User: An exposed tryptophan sits among the phenylalanines on one face of probable cold shock protein A. That protein is my target, and my binder is a 94-residue minibinder.

Target: MAQGTVKWFNAEKGFGFIAPEDGSADVFVHYSEIQGNGFRTLEENQRVEFEVGEGAKGPQAQQVHAL

Starting binder: GVIEFKQDEDSIYLVIELDNASEESLKKLKEIVNVAKEFAKEAKEKGFKVNANIDPEERFIRVAVTRSKGKDLSEIEEIKEELKELVEELEALQ

Backbone model:
Amino acid sequence: MAQGTVKWFNAEKGFGFIAPEDGSADVFVHYSEIQGNGFRTLEENQRVEFEVGEGAKGPQAQQVHAL
Amino acid sequence: GVIEFKQDEDSIYLVIELDNASEESLKKLKEIVNVAKEFAKEAKEKGFKVNANIDPEERFIRVAVTRSKGKDLSEIEEIKEELKELVEELEALQ
């Protein structure tokens, strides 16, 4: 599990990017990977925990949990 | 489809996913693919942090470029502006 901060998330289109805390390149996140109850969305500057995995369109954040 | 070009002080992002595209839009997308590949390559060579996934056959582009400490986005400004202009042209066709 990695940690990072949401750089931006477009709630209408359902995707955004996370800046990993280790300083590696920002990682794409799709709303379907957001865990928890309620709306599958993220807030700018929200801290998150996630895995980096391979999706059909390349690397992406998976199993994303708000911290 | 999705067309999103974003920039802040530290980063440049391009996301394109075309569902349906005219012949004219597909031609423009091919131009964008070529420039996006050069953008990602130049950024990597200059020490920027790059995630780039570009597949013209599947009609998608996902690029994130973030400056490293001590680097300035101005070092890739020329190719970034070229890419931005092409993306604006694609947006106008959609």
């Amino acid at each position: 599990m990695a940690q990072g901060t949401v750089k931006w998330f477009n709630a209408e289109k359902g995707f955004g990017f996370i800046a990993p805390e280790d300083g590696s390149a920002d990682v794409f996140v799709h709303y379907s990977e957001i865990q928890g109850n309620g709306f599958r969305t993220l807030e700018e500057n929200q801290r998150v925990e996630f895995e980096v995995g391979e999706g059909a369109k390349g690397p992406q954040a998976q199993q994303v949990h708000a911290l | 489809g999705v067309i999103e070009f974003k920039q802040d002080e530290d980063s440049i992002y391009l996301v394109i996913e075309l569902d349906n595209a005219s012949e004219e839009s597909l031609k423009k997308l091919k131009e964008i693919v070529n420039v996006a590949k050069e953008f990602a390559k130049e950024a990597k060579e200059k020490g920027f942090k790059v995630n780039a996934n570009i597949d013209p056959e599947e009609r998608f582009i996902r690029v994130a470029v973030t400056r490293s400490k001590g680097k300035d986005l101005s070092e890739i400004e020329e190719i970034k502006e070229e890419l931005k202009e092409l993306v604006e042209e694609l947006e106008a066709l959609q």

How do they meet?

Reply: The binder's sheet covers the target's Trp8, Phe15, Phe17 and Phe28, bordered by its Lys7, Lys13, Asp26 and Lys57. All structures and binding outcomes here are computed, and none has been checked by experiment.

User: Is the effect of the binder substitutions I3Y and N53T on affinity positive, negative, or null?

Reply: About null, by prediction. Tyr3 makes a backbone hydrogen bond to target Lys13, which Ile3 only grazes. Thr53 keeps Asn53's contact with target Lys57 and adds Gly58. The parent sequence, meaning the best design so far, stays unchanged.

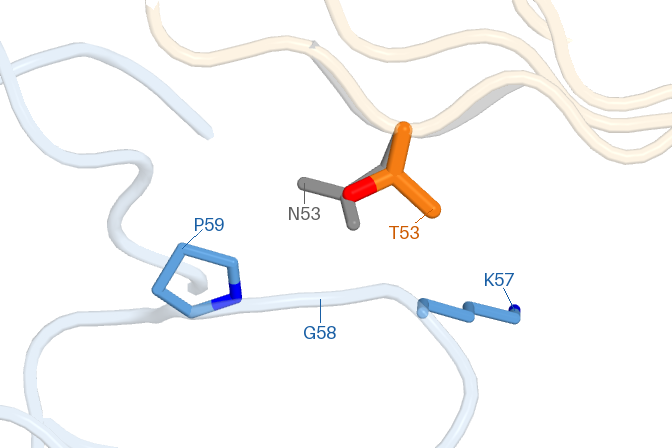
N53T near target Lys57, Gly58 and Pro59, with the old side chain gray, the new one orange and target residues blue. The close-ups each come from a single predicted structure, whose polar contacts are dashed; the text counts only contacts that most of the models share.

User: How does the V15A, F60Y mutant compare with the parent sequence?

Reply: It falls far short in predicted affinity. Val15, on the second strand, touches target Phe15 and Phe17, while alanine reaches only Phe15. Tyr60 meets target Lys57 as Phe60 does, so thinner hydrophobic packing is the likelier cause.

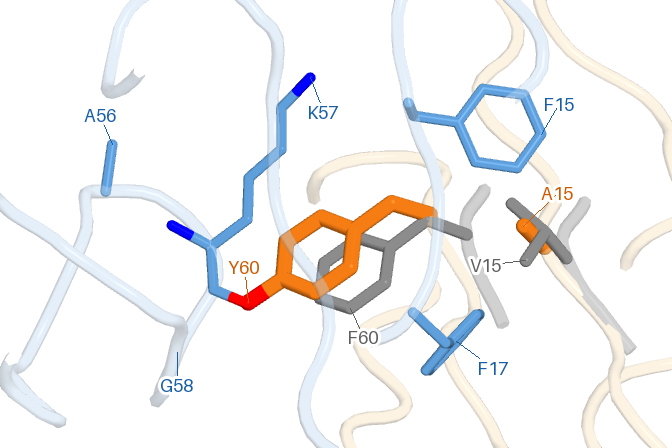
V15A and F60Y near target Phe15, Phe17 and Lys57.

User: What do F60L and R62K do to binding?

Reply: They weaken predicted binding. Both fourth-strand positions let go of target Lys57, though Lys62 keeps target Phe28 and hydrogen-bonds to Gln60. A ring at binder position 60 may better support the lysine's aliphatic stem.

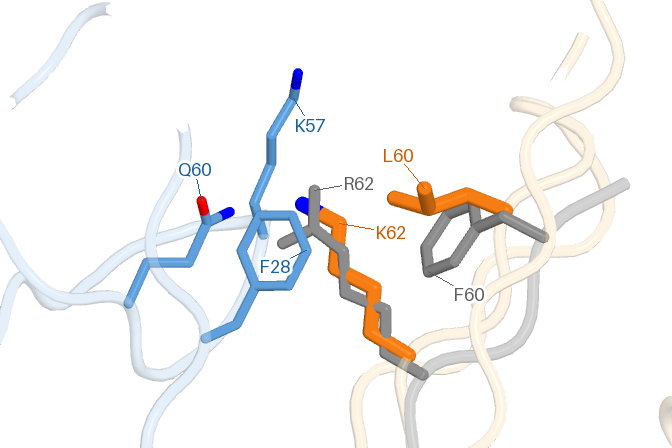
F60L and R62K near target Phe28, Lys57 and Gln60.

User: Are K6S and R62Y positive, negative, or null?

Reply: Negative, as modelled. Ser6 scarcely reaches target Trp8, which Lys6 lies against. Tyr62 gains target Phe17 and a hydrogen bond to Pro59's backbone but leaves Lys57, which also loses its salt bridge to binder Glu17.

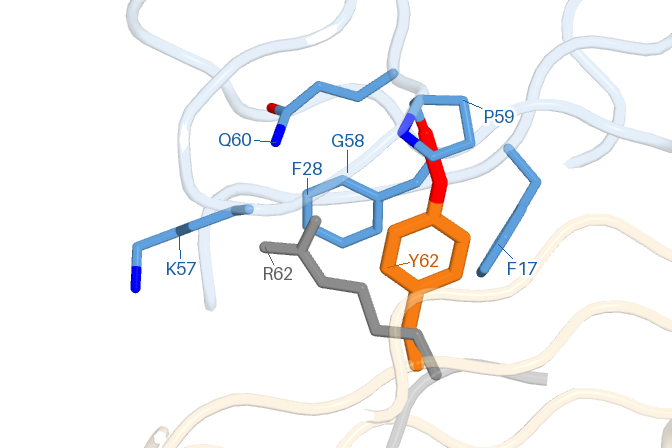
R62Y near target Phe17, Phe28, Lys57 and Pro59.

User: How does the N51R, R62N mutant compare?

Reply: It closely matches the parent sequence in predicted affinity and is not kept. Arg51 retains Asn51's hydrogen bond to the target's Asp26 backbone, adding one to Ala25 and contact with Val27. Asn62 keeps only target Phe28. Gains and losses may cancel.

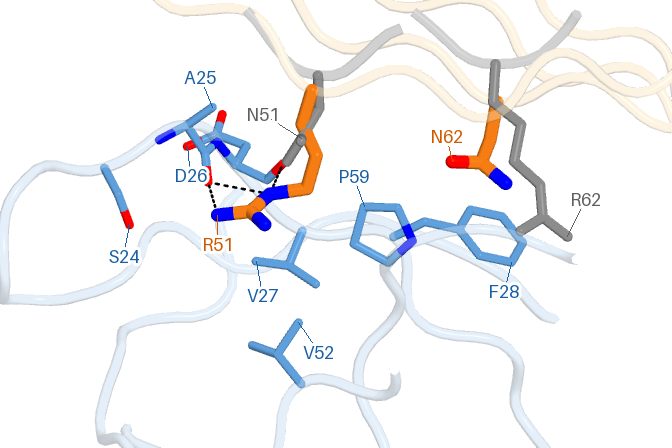
N51R and R62N near target Ala25, Asp26, Val27 and Phe28.

User: What do K49Y and R62Y do?

Reply: They greatly weaken predicted binding. Tyr49 lies along the target's Gly23 to Ala25 loop but lacks Lys49's hydrogen bond to the Gly23 backbone. Tyr62 again leaves target Lys57, and binder Glu4 loses its salt bridge with target Lys13.

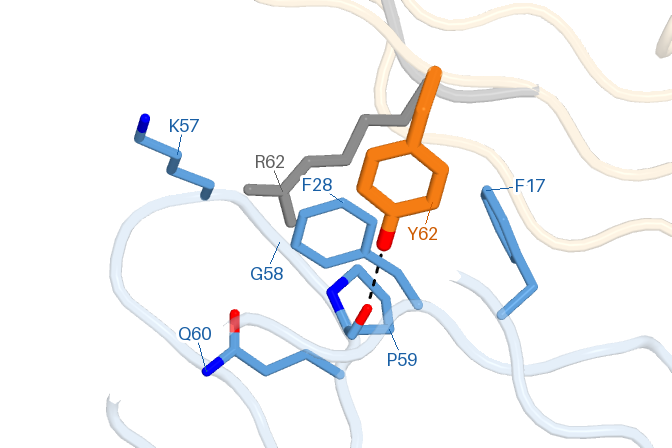
R62Y beside target Phe17, Phe28, Lys57 and Pro59.

User: Which way do D8I and V63L move affinity?

Reply: Upward, by prediction, and this mutant becomes the parent sequence. On the first strand, Asp8's salt bridge to target Lys7 gives way to Ile8 resting on Lys7 and Trp8. Position 63 only brushes target Phe17 either way, so the added nonpolar contact is the plausible reason.

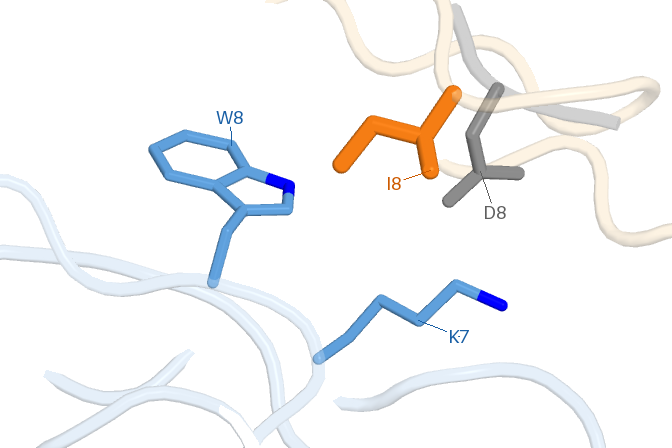
D8I near target Lys7 and Trp8.

User: How does the Y13F, R62W mutant compare?

Reply: Its predicted affinity is far lower. Phe13 still covers target Trp8 and Phe17 but lacks the hydroxyl that lets Tyr13 hydrogen-bond to target Asp26. Trp62 trades target Lys57 for Phe17 and Pro59. Either could be responsible.

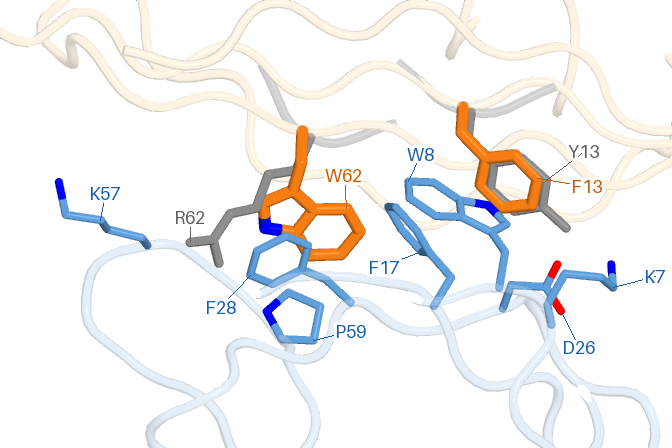
Y13F and R62W near target Trp8, Phe17, Asp26 and Phe28.

User: What do E4R and S11L do?

Reply: Predicted binding drops sharply, and no reliable bound arrangement emerges, leaving no new contacts to read. Ser11 only skims target Lys7, whereas Glu4 touches target Trp8 and Phe15 and pairs with Lys13. Arginine might repel that lysine.

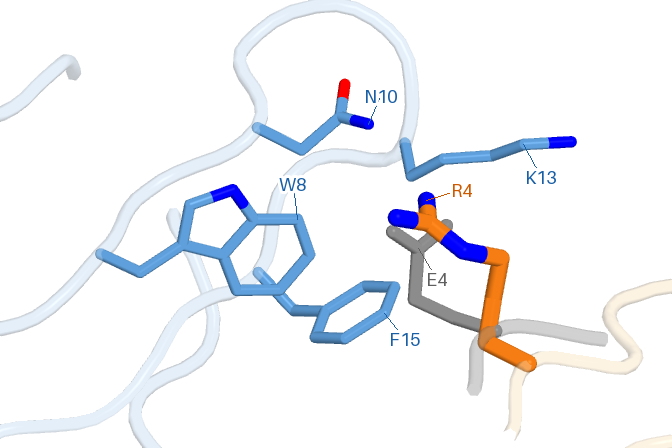
E4R with target Trp8, Lys13 and Phe15.

User: Are E4L and E17P positive, negative, or null?

Reply: Negative, in the prediction. Leu4 swaps the salt bridge with target Lys13 for packing and still touches Trp8 and Phe15. Pro17 loses Glu17's salt bridge to target Lys57 and may distort the binder's second strand.

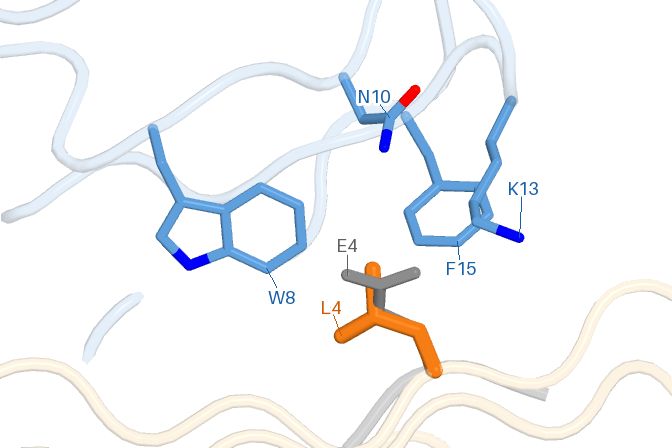
E4L near target Trp8, Lys13 and Phe15.

User: How does the S11L, Y13P mutant compare?

Reply: It falls well below the parent sequence in expected affinity. Leu11 gains target Lys7, Phe17 and Asp26, but Pro13 keeps only Phe17, giving up the tyrosine's hold on Trp8 and Asp26. Proline also lacks the backbone NH used in strand pairing.

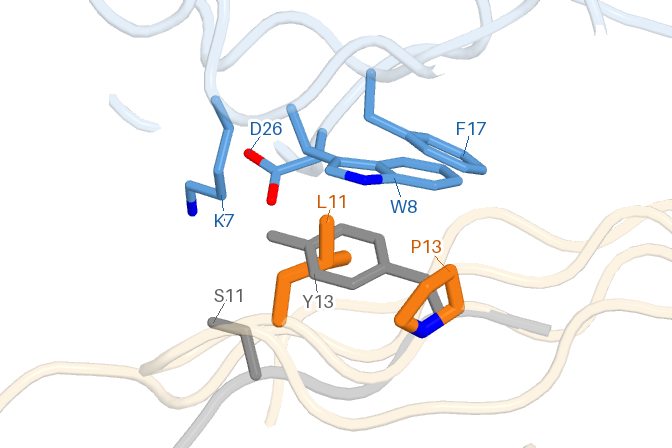
S11L and Y13P near target Lys7, Trp8, Phe17 and Asp26.

User: What do V2S and S68R do?

Reply: They strengthen predicted binding, and both enter the parent sequence. Ser2 touches target Phe15 as Val2 does, and loop position 68 has no lasting target contact before or after. The contacts do not explain this gain.

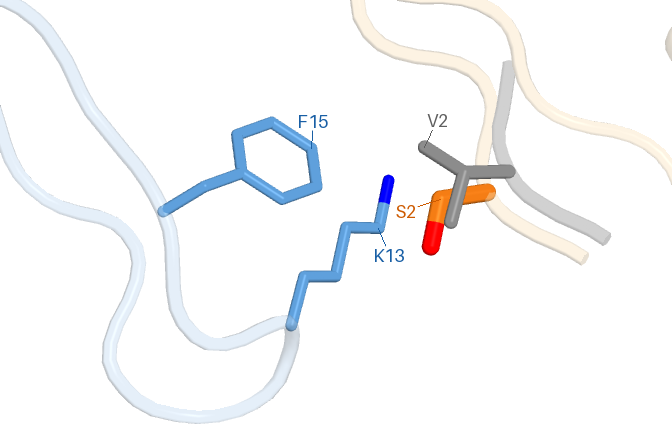
V2S near target Lys13 and Phe15.

User: Which way do V15P and E17D move affinity?

Reply: Steeply downward, as computed. Pro15 keeps the valine's contacts with the target's phenylalanines and adds Trp8, while Asp17 preserves the salt bridge to target Lys57. Binder Arg62 leaves that lysine, but a proline-strained strand may explain more.

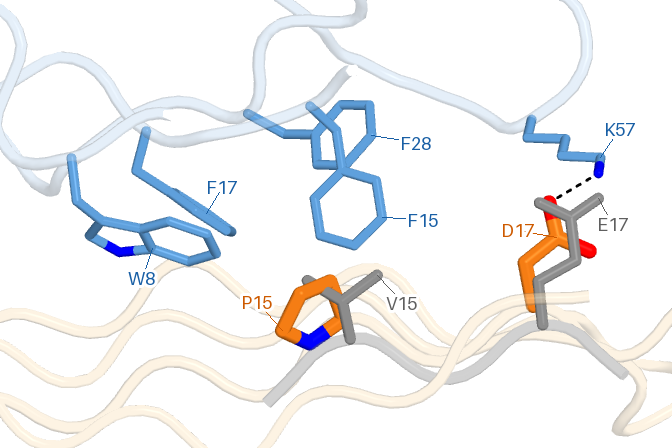
V15P and E17D near target Trp8, Phe15, Phe17, Phe28 and Lys57.

User: How does the K6R, Y13A mutant compare?

Reply: It trails far behind in predicted affinity. Arg6 lies on target Trp8 like Lys6. Ala13 still touches target Trp8 and Phe17 but loses Asp26, so the missing ring and hydroxyl are the likelier cause.

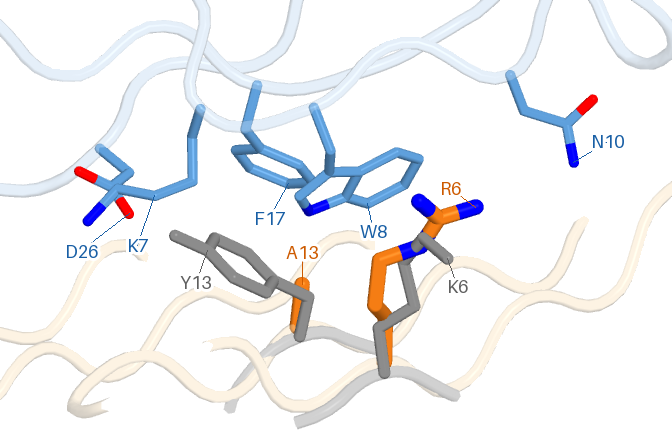
K6R and Y13A near target Trp8, Phe17 and Asp26.

User: What do E4D and E17L do?

Reply: They greatly weaken modelled binding. The shorter Asp4 keeps target Trp8, Asn10 and Phe15 but loses the salt bridge to Lys13. Leu17 cannot pair with target Lys57 and hardly reaches it. New hydrogen bonds from binder Arg62 to the target's backbone apparently do not compensate.

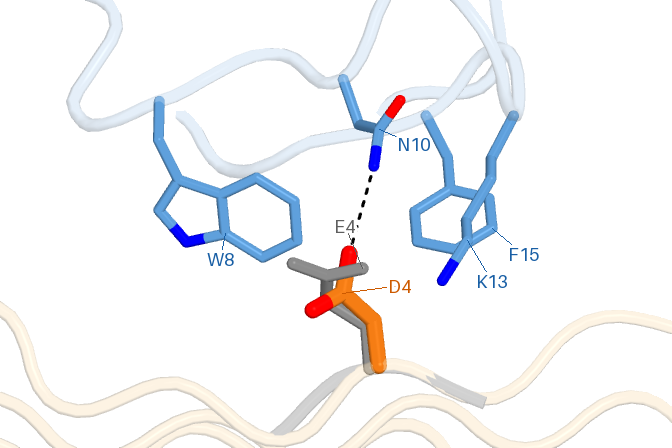
E4D near target Trp8, Asn10, Lys13 and Phe15.

User: Are E4L and L63V positive, negative, or null?

Reply: Positive, by prediction, giving a new parent sequence. Leu4 gives up polar bonds to target Asn10 and Lys13 but lies against Trp8, Lys13 and Phe15, a largely nonpolar surface. The restored Val63 still just grazes target Phe17. This suggests E17P drove the earlier loss alongside E4L, though the backgrounds differ.

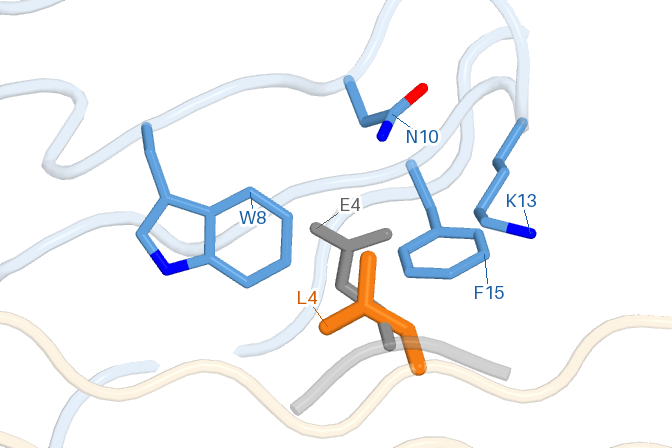
E4L beside target Trp8, Asn10, Lys13 and Phe15.

User: How does the L4M, S11D mutant compare?

Reply: It falls short in predicted affinity. Met4 keeps the leucine's contacts and adds target Asn10. Asp11 replaces Ser11's hydrogen bond to target Lys7 with a salt bridge, but binder Asp10 loses its own. Asp11 also sits near target Asp26, where like charges may repel.

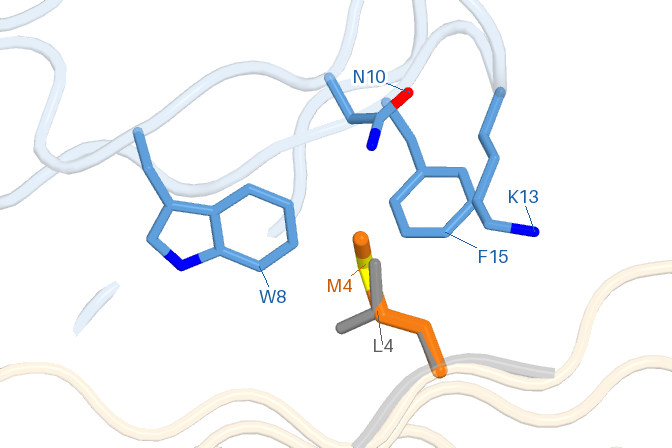
L4M near target Trp8, Asn10, Lys13 and Phe15.

User: Which design is best overall?

Reply: The one carrying V2S, E4L, D8I and S68R. It is predicted to bind far better than the starting binder, with a confidently modelled interface.

Final binder: GSILFKQIEDSIYLVIELDNASEESLKKLKEIVNVAKEFAKEAKEKGFKVNANIDPEERFIRVAVTRRKGKDLSEIEEIKEELKELVEELEALQ

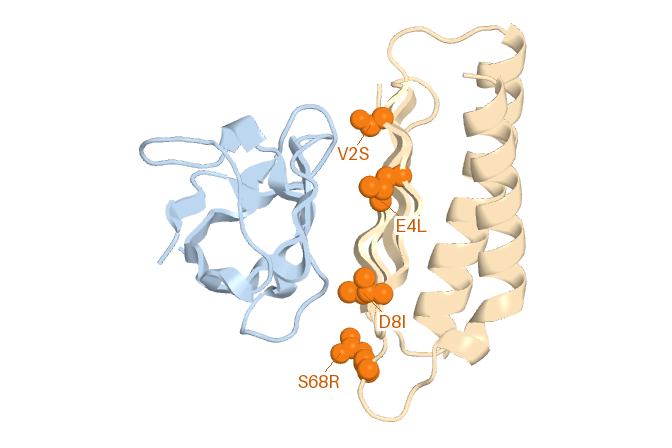
The final complex, target pale blue and binder pale orange, with side chains that differ from the start as orange spheres.

User: What does this target want from a binder?

Reply: The predictions favor an intact sheet with hydrophobic side chains over the target's aromatic face. On the binder, that means leucine at 4 against target Trp8 and Phe15, isoleucine at 8 by target Lys7, and valine at 15 over the phenylalanines. Tyrosine at 13 appears central, covering target Trp8 and Phe17 while hydrogen-bonding to Asp26.

Around the rim, they favor a long side chain at binder position 6 on target Trp8, and hydrogen-bond donors at 49 and 51 for the target's Gly23 and Asp26 backbone. Target Lys57 is met by the binder's acidic Glu17, aromatic Phe60 and Arg62, though asparagine at 62 is tolerated alongside N51R.

They disfavor second-strand prolines, alanine at 13 or 15, aromatics at 62, arginine or aspartate at 4, and leucine or aspartate at 11. Because the substitutions come in pairs, each individual preference remains an inference.